Substitutions in a minibinder against a DUF4440 domain-containing protein

The target was a DUF4440 domain-containing protein from Alphaproteobacteria.

Target sequence: MTSVQTPEDMSPALAAAFNARDLDAMAALYEDEAVLIDEAGAKHQGIAAIKSALKDMLESGGVMTSSARLAVIVGDIALSGADWWLDPGDGGETLEGRSLEVLRRQSDGSWRYLIDCPSGFDKG

Starting binder sequence: SEREEVRRKAEEVFEEMARLFRKLRRILKERGDDKNAEKVGEIQPEGFRLFRDEAAAEGPSLERIERFRERFVDPLEITIDLAEQ

Predicted starting complex, target first:
């Protein structure tokens, strides 16, 4: 079970879980009442909706890499972000995005998403 | 005019973002967290650059400006709000 100990480790943990096709590991990175804002701008509120959105992402396939960009920690809250790339593996164009997320420190010291916006910026 | 409305909205979002960055840095400094206050100073120029790129893109629109607010400014504001609790 992957436990994110610092905000900067969140995006690598998500990418690793994605590449392992481990939906439960991906979902464990979110709080039960978190919000995922997808690339179309739709909000997926709560872990059940988030798992459904994550499952759809996994079914599209591909290999994800990511690079943490920033993290500002304010007490038990962090504003964090990363650059990510998704190679579909079928010869198609590599997708890319720049995330921005809000993370919260859990009682065991690990961090989880409160808000995840994988396409927080339009990289062009 | 439509161009004037887009310009006004862009100025509002820019000023809101600037105010939020100043507030976040102030909170961190008041708590003695100089390391994270310095990180805000590193992030702020990036946020302004990304806003400029989206607002200055050929054919800026109210929709594009609002998308930036929702995906960048709102998370910044929520971070600050939660940190103040």
């Amino acid at each position: 079970m992957t436990s994110v100990q610092t905000p900067e480790d969140m995006s690598p943990a998500l990418a690793a879980a994605f590449n392992a096709r481990d939906l439960d590991a991906m979902a464990a990175l979110y709080e039960d009442e978190a919000v995922l804002i997808d690339e179309a701008g739709a909000k997926h509120q709560g872990i059940a909706a988030i798992k459904s959105a994550l499952k759809d992402m996994l079914e599209s396939g591909g290999v994800m890499t990511s690079s943490a960009r920033l993290a500002v920690i304010v007490g038990d809250i962090a504003l964090s972000g990363a650059d990510w790339w998704l190679d579909p593996g079928d010869g198609g164009e590599t997708l890319e995005g720049r995330s921005l997320e809000v993370l919260r420190r859990q009682s065991d010291g690990s961090w989880r998403y409160l808000i995840d916006c994988p396409s927080g910026f339009d990289k062009g | 005019s439509e161009r004037e409305e887009v310009r006004r909205k862009a100025e509002e979002v820019f000023e809101e973002m600037a105010r939020l960055f100043r507030k976040l840095r102030r909170i961190l400094k008041e708590r003695g967290d100089d390391k994270n206050a310095e990180k805000v100073g590193e992030i702020q120029p990036e946020g302004f650059r990304l806003f400029r790129d989206e607002a200055a893109a050929e054919g800026p629109s109210l929709e594009r400006i609002e998308r930036f607010r929702e995906r960048f400014v709102d998370p910044l504001e929520i971070t600050i709000d939660l940190a103040e609790q």

All structures and binding effects described here came from calculation, not experiment.

Trial 1. K39Y lowered predicted affinity sharply. Lys39, in the binder's second helix, had formed a salt bridge with target Glu8, whereas the tyrosine variant could not be placed on the target with confidence. The substitution both removed a charge and added a rigid ring, and this trial could not separate the two effects. The starting design was kept.

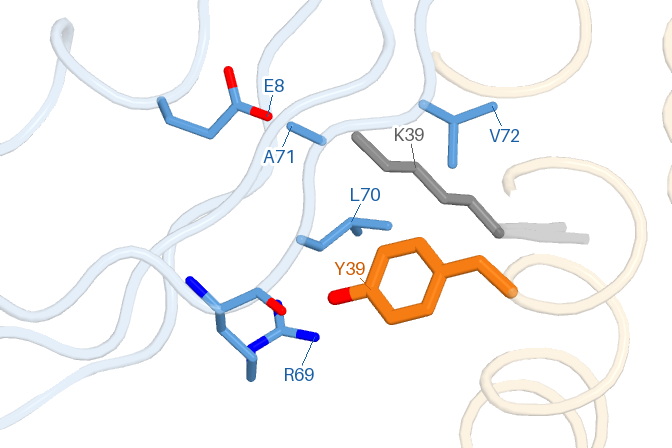
K39Y modelled on the earlier pose near target Glu8 and Arg69 to Val72, with the old side chain gray, the new one orange and target residues blue. These views use one predicted model apiece and draw its polar contacts as dashes; only those that persist from model to model count as bonds in the text.

Trial 2. E46D left predicted affinity about the same and was not adopted. Glu46, in the second helix, had packed against target Arg69 and formed salt bridges with Arg69 and Arg98. The shorter aspartate kept the charge but made no lasting contact. The binder also took a different pose, so the tie did not show that those bridges were dispensable.

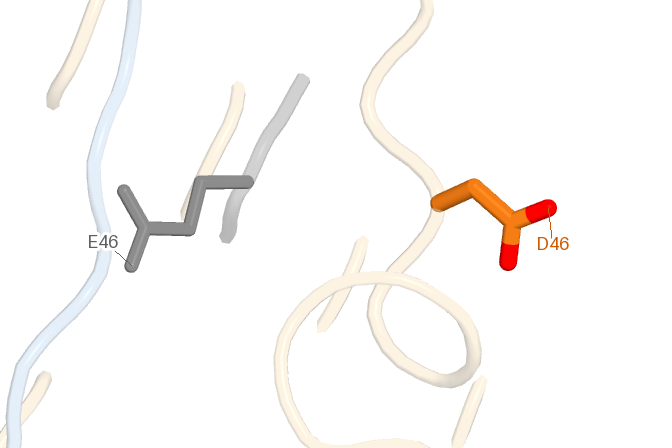
E46D, with the old binder superimposed on the new pose and no target residue near enough to draw.

Trial 3. E46A came out behind in the prediction. Alanine gave up the salt bridges to target Arg69 and Arg98 and packed against target Phe121, while binder Phe68 lost its contact with that ring. Since aspartate had been tolerated and alanine was not, negative charge here may have suited this basic patch. Glu46 stayed.

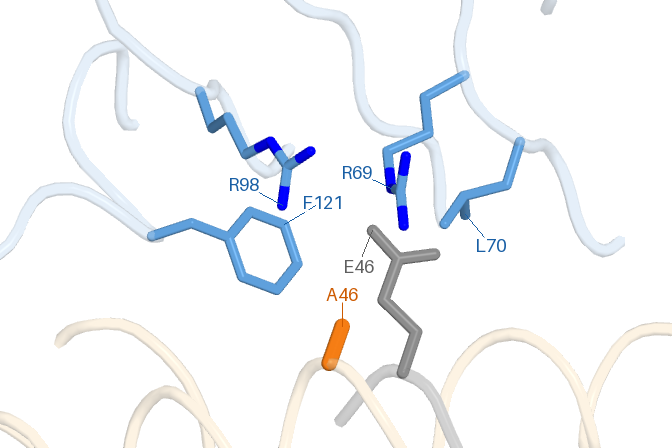
E46A with target Arg69, Leu70, Arg98 and Phe121.

Trial 4. With L24H, the design was expected to be a much weaker binder. Leu24, in the first helix, had packed against target Val74, and the histidine variant had no reliable pose. A polar imidazole was probably a poor replacement for leucine beside this nonpolar side chain, and the substitution was dropped.

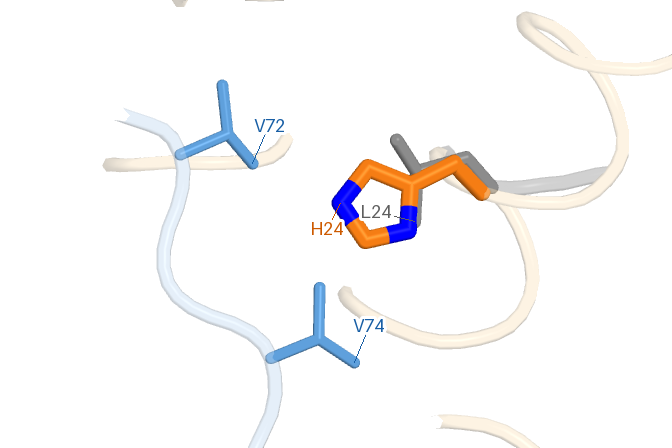
L24H superimposed on the earlier pose, with target Val72 and Val74.

Trial 5. L82R was strongly disfavored by the calculation. Leu82, near the end of the third helix, had rested on target Ile77; with arginine, the binding arrangement became uncertain. The likely cost was putting a charge into a hydrophobic contact, perhaps compounded by the nearby positive charge of target Arg104. Leucine was retained.

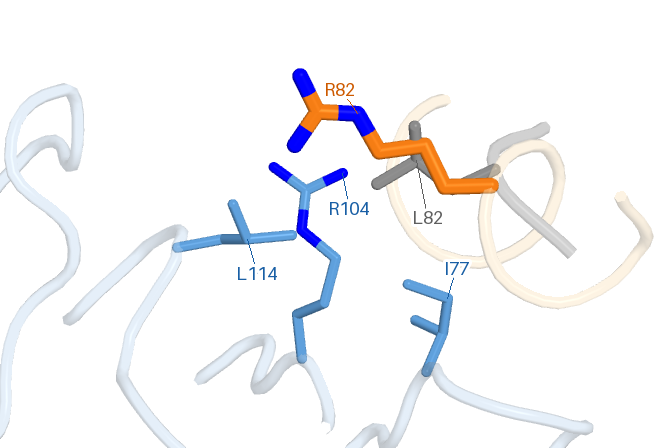
L82R overlaid on the earlier pose, with target Ile77, Arg104 and Leu114.

Trial 6. P75V made little difference to predicted affinity. Pro75, in the third helix, had packed against target Leu100, and valine did the same, although binder Thr79 lost contact with target Ile77. One small nonpolar residue apparently could stand in for another in this design. The starting sequence remained the best design so far.

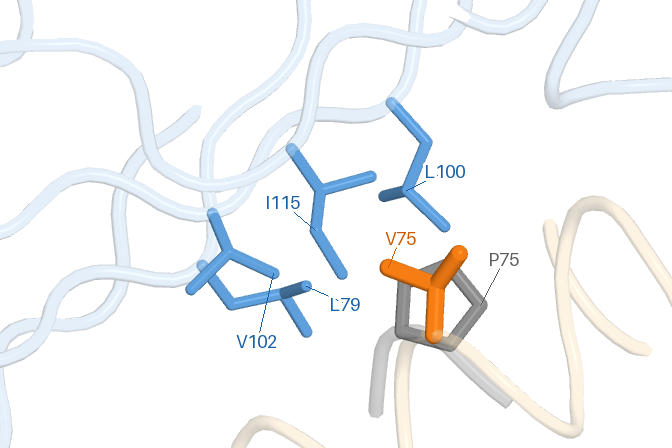
P75V with target Leu79, Leu100, Val102 and Ile115.

Trial 7. Predicted affinity was much lower with L28Q. Leu28, in the first helix, had packed against target Val74. Glutamine instead formed a hydrogen bond to the backbone of target Ile73, and binder Ile43 gained contact with target Leu79. These gains apparently did not repay the loss of hydrophobic packing on Val74, so Leu28 stayed.

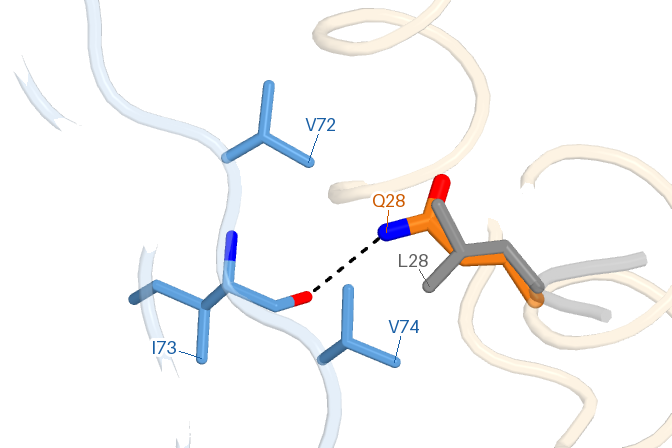
L28Q with target Val72, Ile73 and Val74.

Trial 8. R49Q came out about level in the prediction and was set aside. Arg49, in the second helix, had lain close to the like charges of target Arg69 and Arg98. Glutamine removed that apparent repulsion but found no steady partner. The repulsion may have been mild, as it often is between flexible, solvent-exposed side chains.

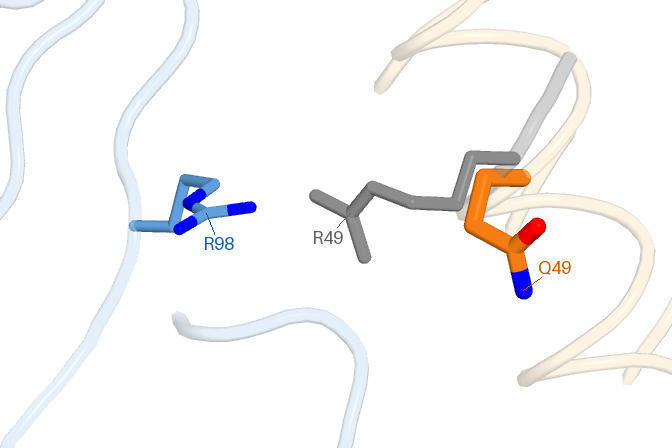
R49Q with target Arg98.

Trial 9. I43M increased predicted affinity. Ile43, in the second helix, had packed against Leu70 and Val72 on the target's strands. Methionine kept those contacts and also reached target Leu79, while binder Lys39 gained packing against Leu70. The longer, unbranched side chain probably fitted this hydrophobic surface more fully. This variant became the best design so far.

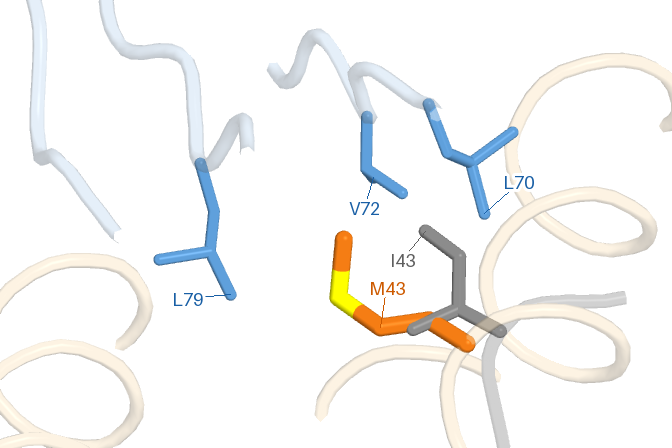
I43M with target Leu70, Val72 and Leu79.

Trial 10. D33I, added to the Met43 design, came out far behind in the prediction. Asp33, in the loop between the binder's first and second helices, had only grazed target Ile73, yet the isoleucine variant yielded no dependable pose. So slight a contact did not explain the loss. Aspartate often stabilizes turns and helix ends, and may have helped shape the binder here; it was kept.

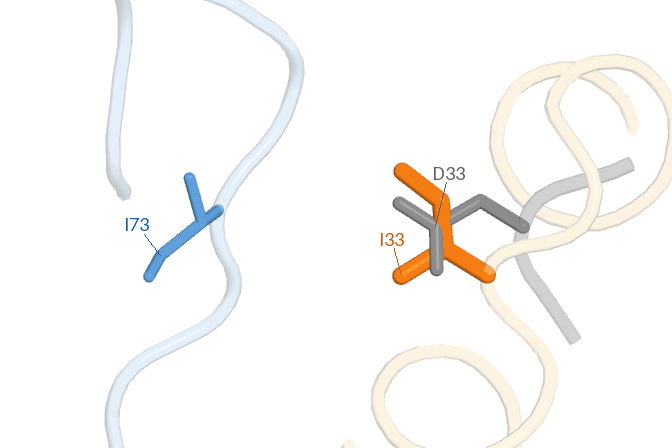
D33I with target Ile73.

Trial 11. K39W caused a large decrease in predicted affinity and was discarded. In the best design so far, Lys39 had formed a salt bridge with target Glu8, packed against Leu70 and made a hydrogen bond to the backbone of Ala71. Tryptophan, like tyrosine earlier, left the pose uncertain, suggesting that this site accommodated large rings poorly.

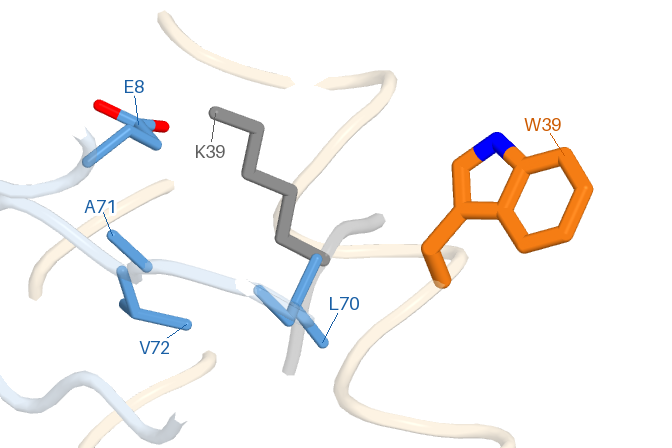
K39W placed on the earlier pose, with target Glu8, Leu70, Ala71 and Val72.

Trial 12. Predicted affinity was essentially unchanged by D53E. Neither the binder's Asp53, in the second helix, nor the glutamate replacing it held a steady contact with the target. Lengthening the side chain while preserving its charge seemed to add nothing, and aspartate remained.

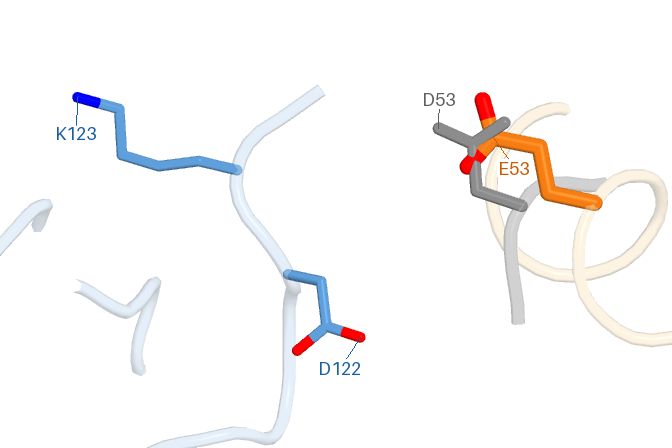
D53E with target Asp122 and Lys123.

Trial 13. With E54N, the design was expected to be a stronger binder. Glu54, late in the second helix, had packed against target Phe121 and formed a hydrogen bond to the backbone of Asp122. Asparagine kept the packing and lost the hydrogen bond, so the contacts alone did not account for the gain. Removing a negative charge near target Asp122 may have helped. The design carrying I43M+E54N became the best design so far.

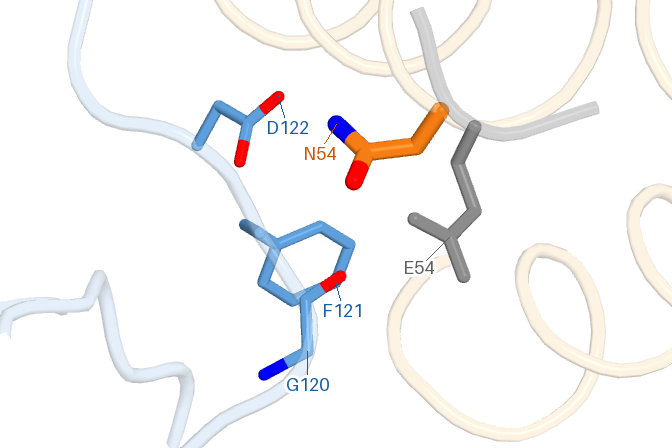
E54N with target Gly120, Phe121 and Asp122.

Trial 14. P75V, now tried on the I43M+E54N design, was heavily disfavored by the calculation. Pro75 had been only lightly touching target Leu79, Leu100 and Val102. Valine packed against Leu100, but binder Leu24 lost contact with target Val74, Met43 with Val72, and Leu50 with Arg98. A local gain appeared to disturb the wider fit. The contrast with trial 6 suggested that tolerance for valine depended on the rest of the binder, and proline stayed.

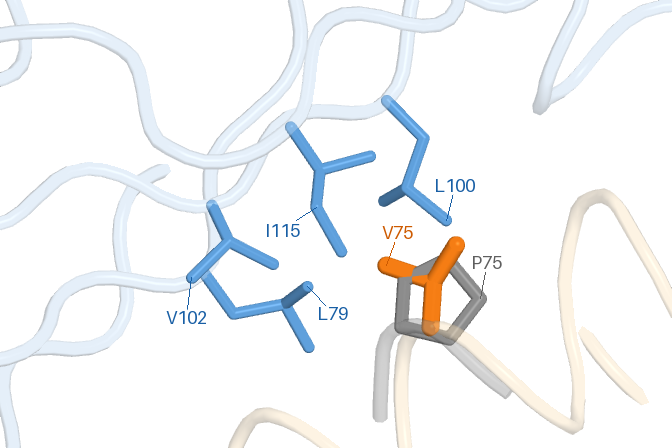
P75V in the I43M+E54N design, with target Leu79, Leu100, Val102 and Ile115.

Trial 15. L28Y gave a much lower predicted affinity and was not kept. Binder Leu28 had still been packing against target Val74, whereas tyrosine produced no convincing complex. Together with the glutamine result, this suggested that the site needed a nonpolar side chain of about leucine's size.

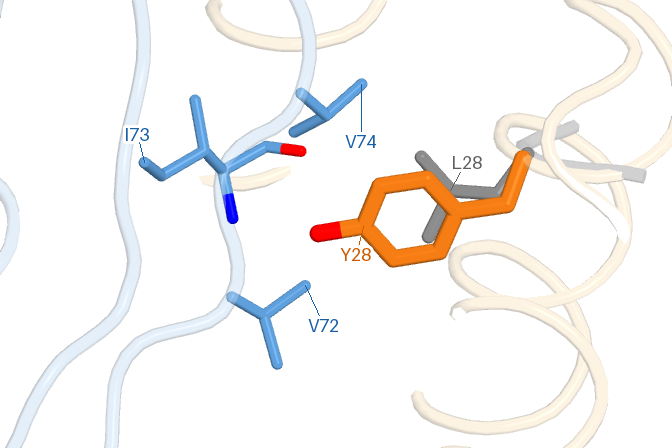
L28Y overlaid on the earlier pose, with target Val72, Ile73 and Val74.

Trial 16. Predicted affinity decreased greatly with R64D. Neither Arg64, in the binder's third helix, nor aspartate made a persistent target contact, but the pose changed. Direct contacts offered no explanation. Reversing the charge may have unsettled the binder's helices or worsened its long-range electrostatics with the acidic target. Arg64 was retained.

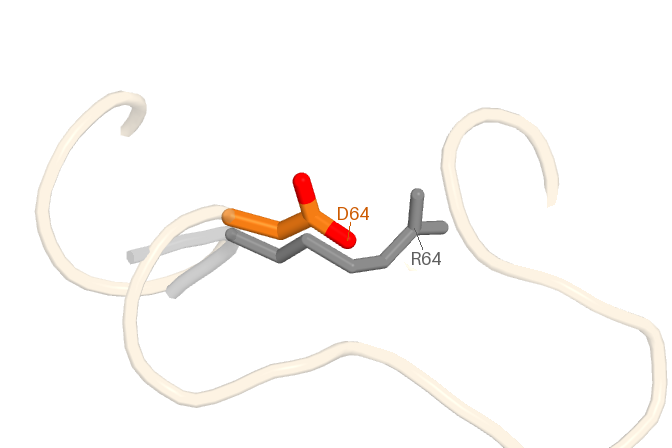
R64D, with the old binder superimposed on the new pose and no target residue within drawing distance.

Trial 17. K39Q was neither favored nor disfavored by the calculation, and lysine was kept. Glutamine gave up the salt bridge to target Glu8 and merely brushed Leu70, Ala71 and Val72. The bridge therefore seemed dispensable in this design, and the losses with tyrosine and tryptophan more likely reflected bulk or rigidity than missing charge.

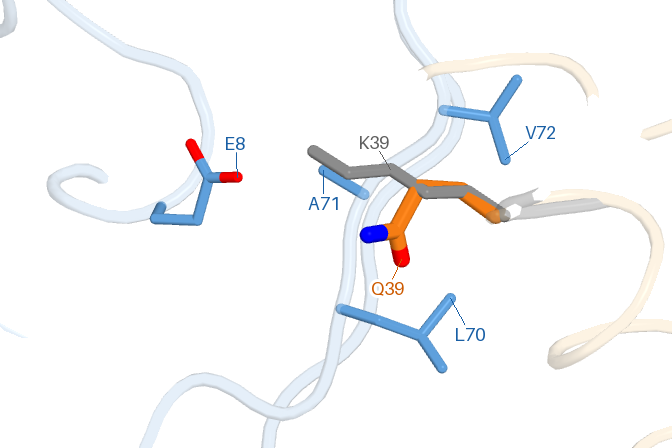
K39Q with target Glu8, Leu70, Ala71 and Val72.

The best design overall carried I43M+E54N. Its predicted affinity was much higher than that of the starting binder, and its interface was modelled with confidence.

Final binder sequence: SEREEVRRKAEEVFEEMARLFRKLRRILKERGDDKNAEKVGEMQPEGFRLFRDNAAAEGPSLERIERFRERFVDPLEITIDLAEQ

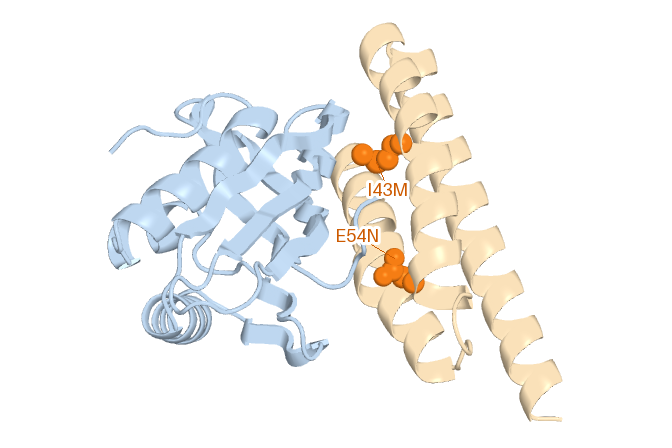
The final complex, with the target pale blue, the binder pale orange and the side chains changed from the start shown as orange spheres.

The predictions favored a binder that covered the target's hydrophobic strands with well-fitted aliphatic side chains. Binder Leu24 and Leu28 lay against target Val74, and Leu82 against Ile77. At binder position 43, flexible methionine was preferred to isoleucine for spanning target Leu70, Val72 and Leu79. Binder Val40, Leu76, Ile78, Thr79 and Ala83 extended the packing, Phe68 and Phe72 met target Phe121 along with Leu50, and Asn36 and Arg71 formed hydrogen bonds to the target backbone, although none of these positions was varied.

Among the polar positions, the calculation favored an acidic residue at binder position 46, where glutamate paired with target Arg69 and Arg98, and neutral asparagine over glutamate at 54, beside target Phe121 and Asp122. Position 39 accepted a slender, flexible lysine or glutamine, while the substitutions tried at 49 and 53 mattered little.

The predictions argued against polar or charged replacements for the binder's leucines at 24, 28 and 82, large rings at 28 and 39, and valine at 75 once Met43 and Asn54 were present. They also favored keeping binder Asp33 and Arg64, whose replacement was costly even though they made little or no contact with the target.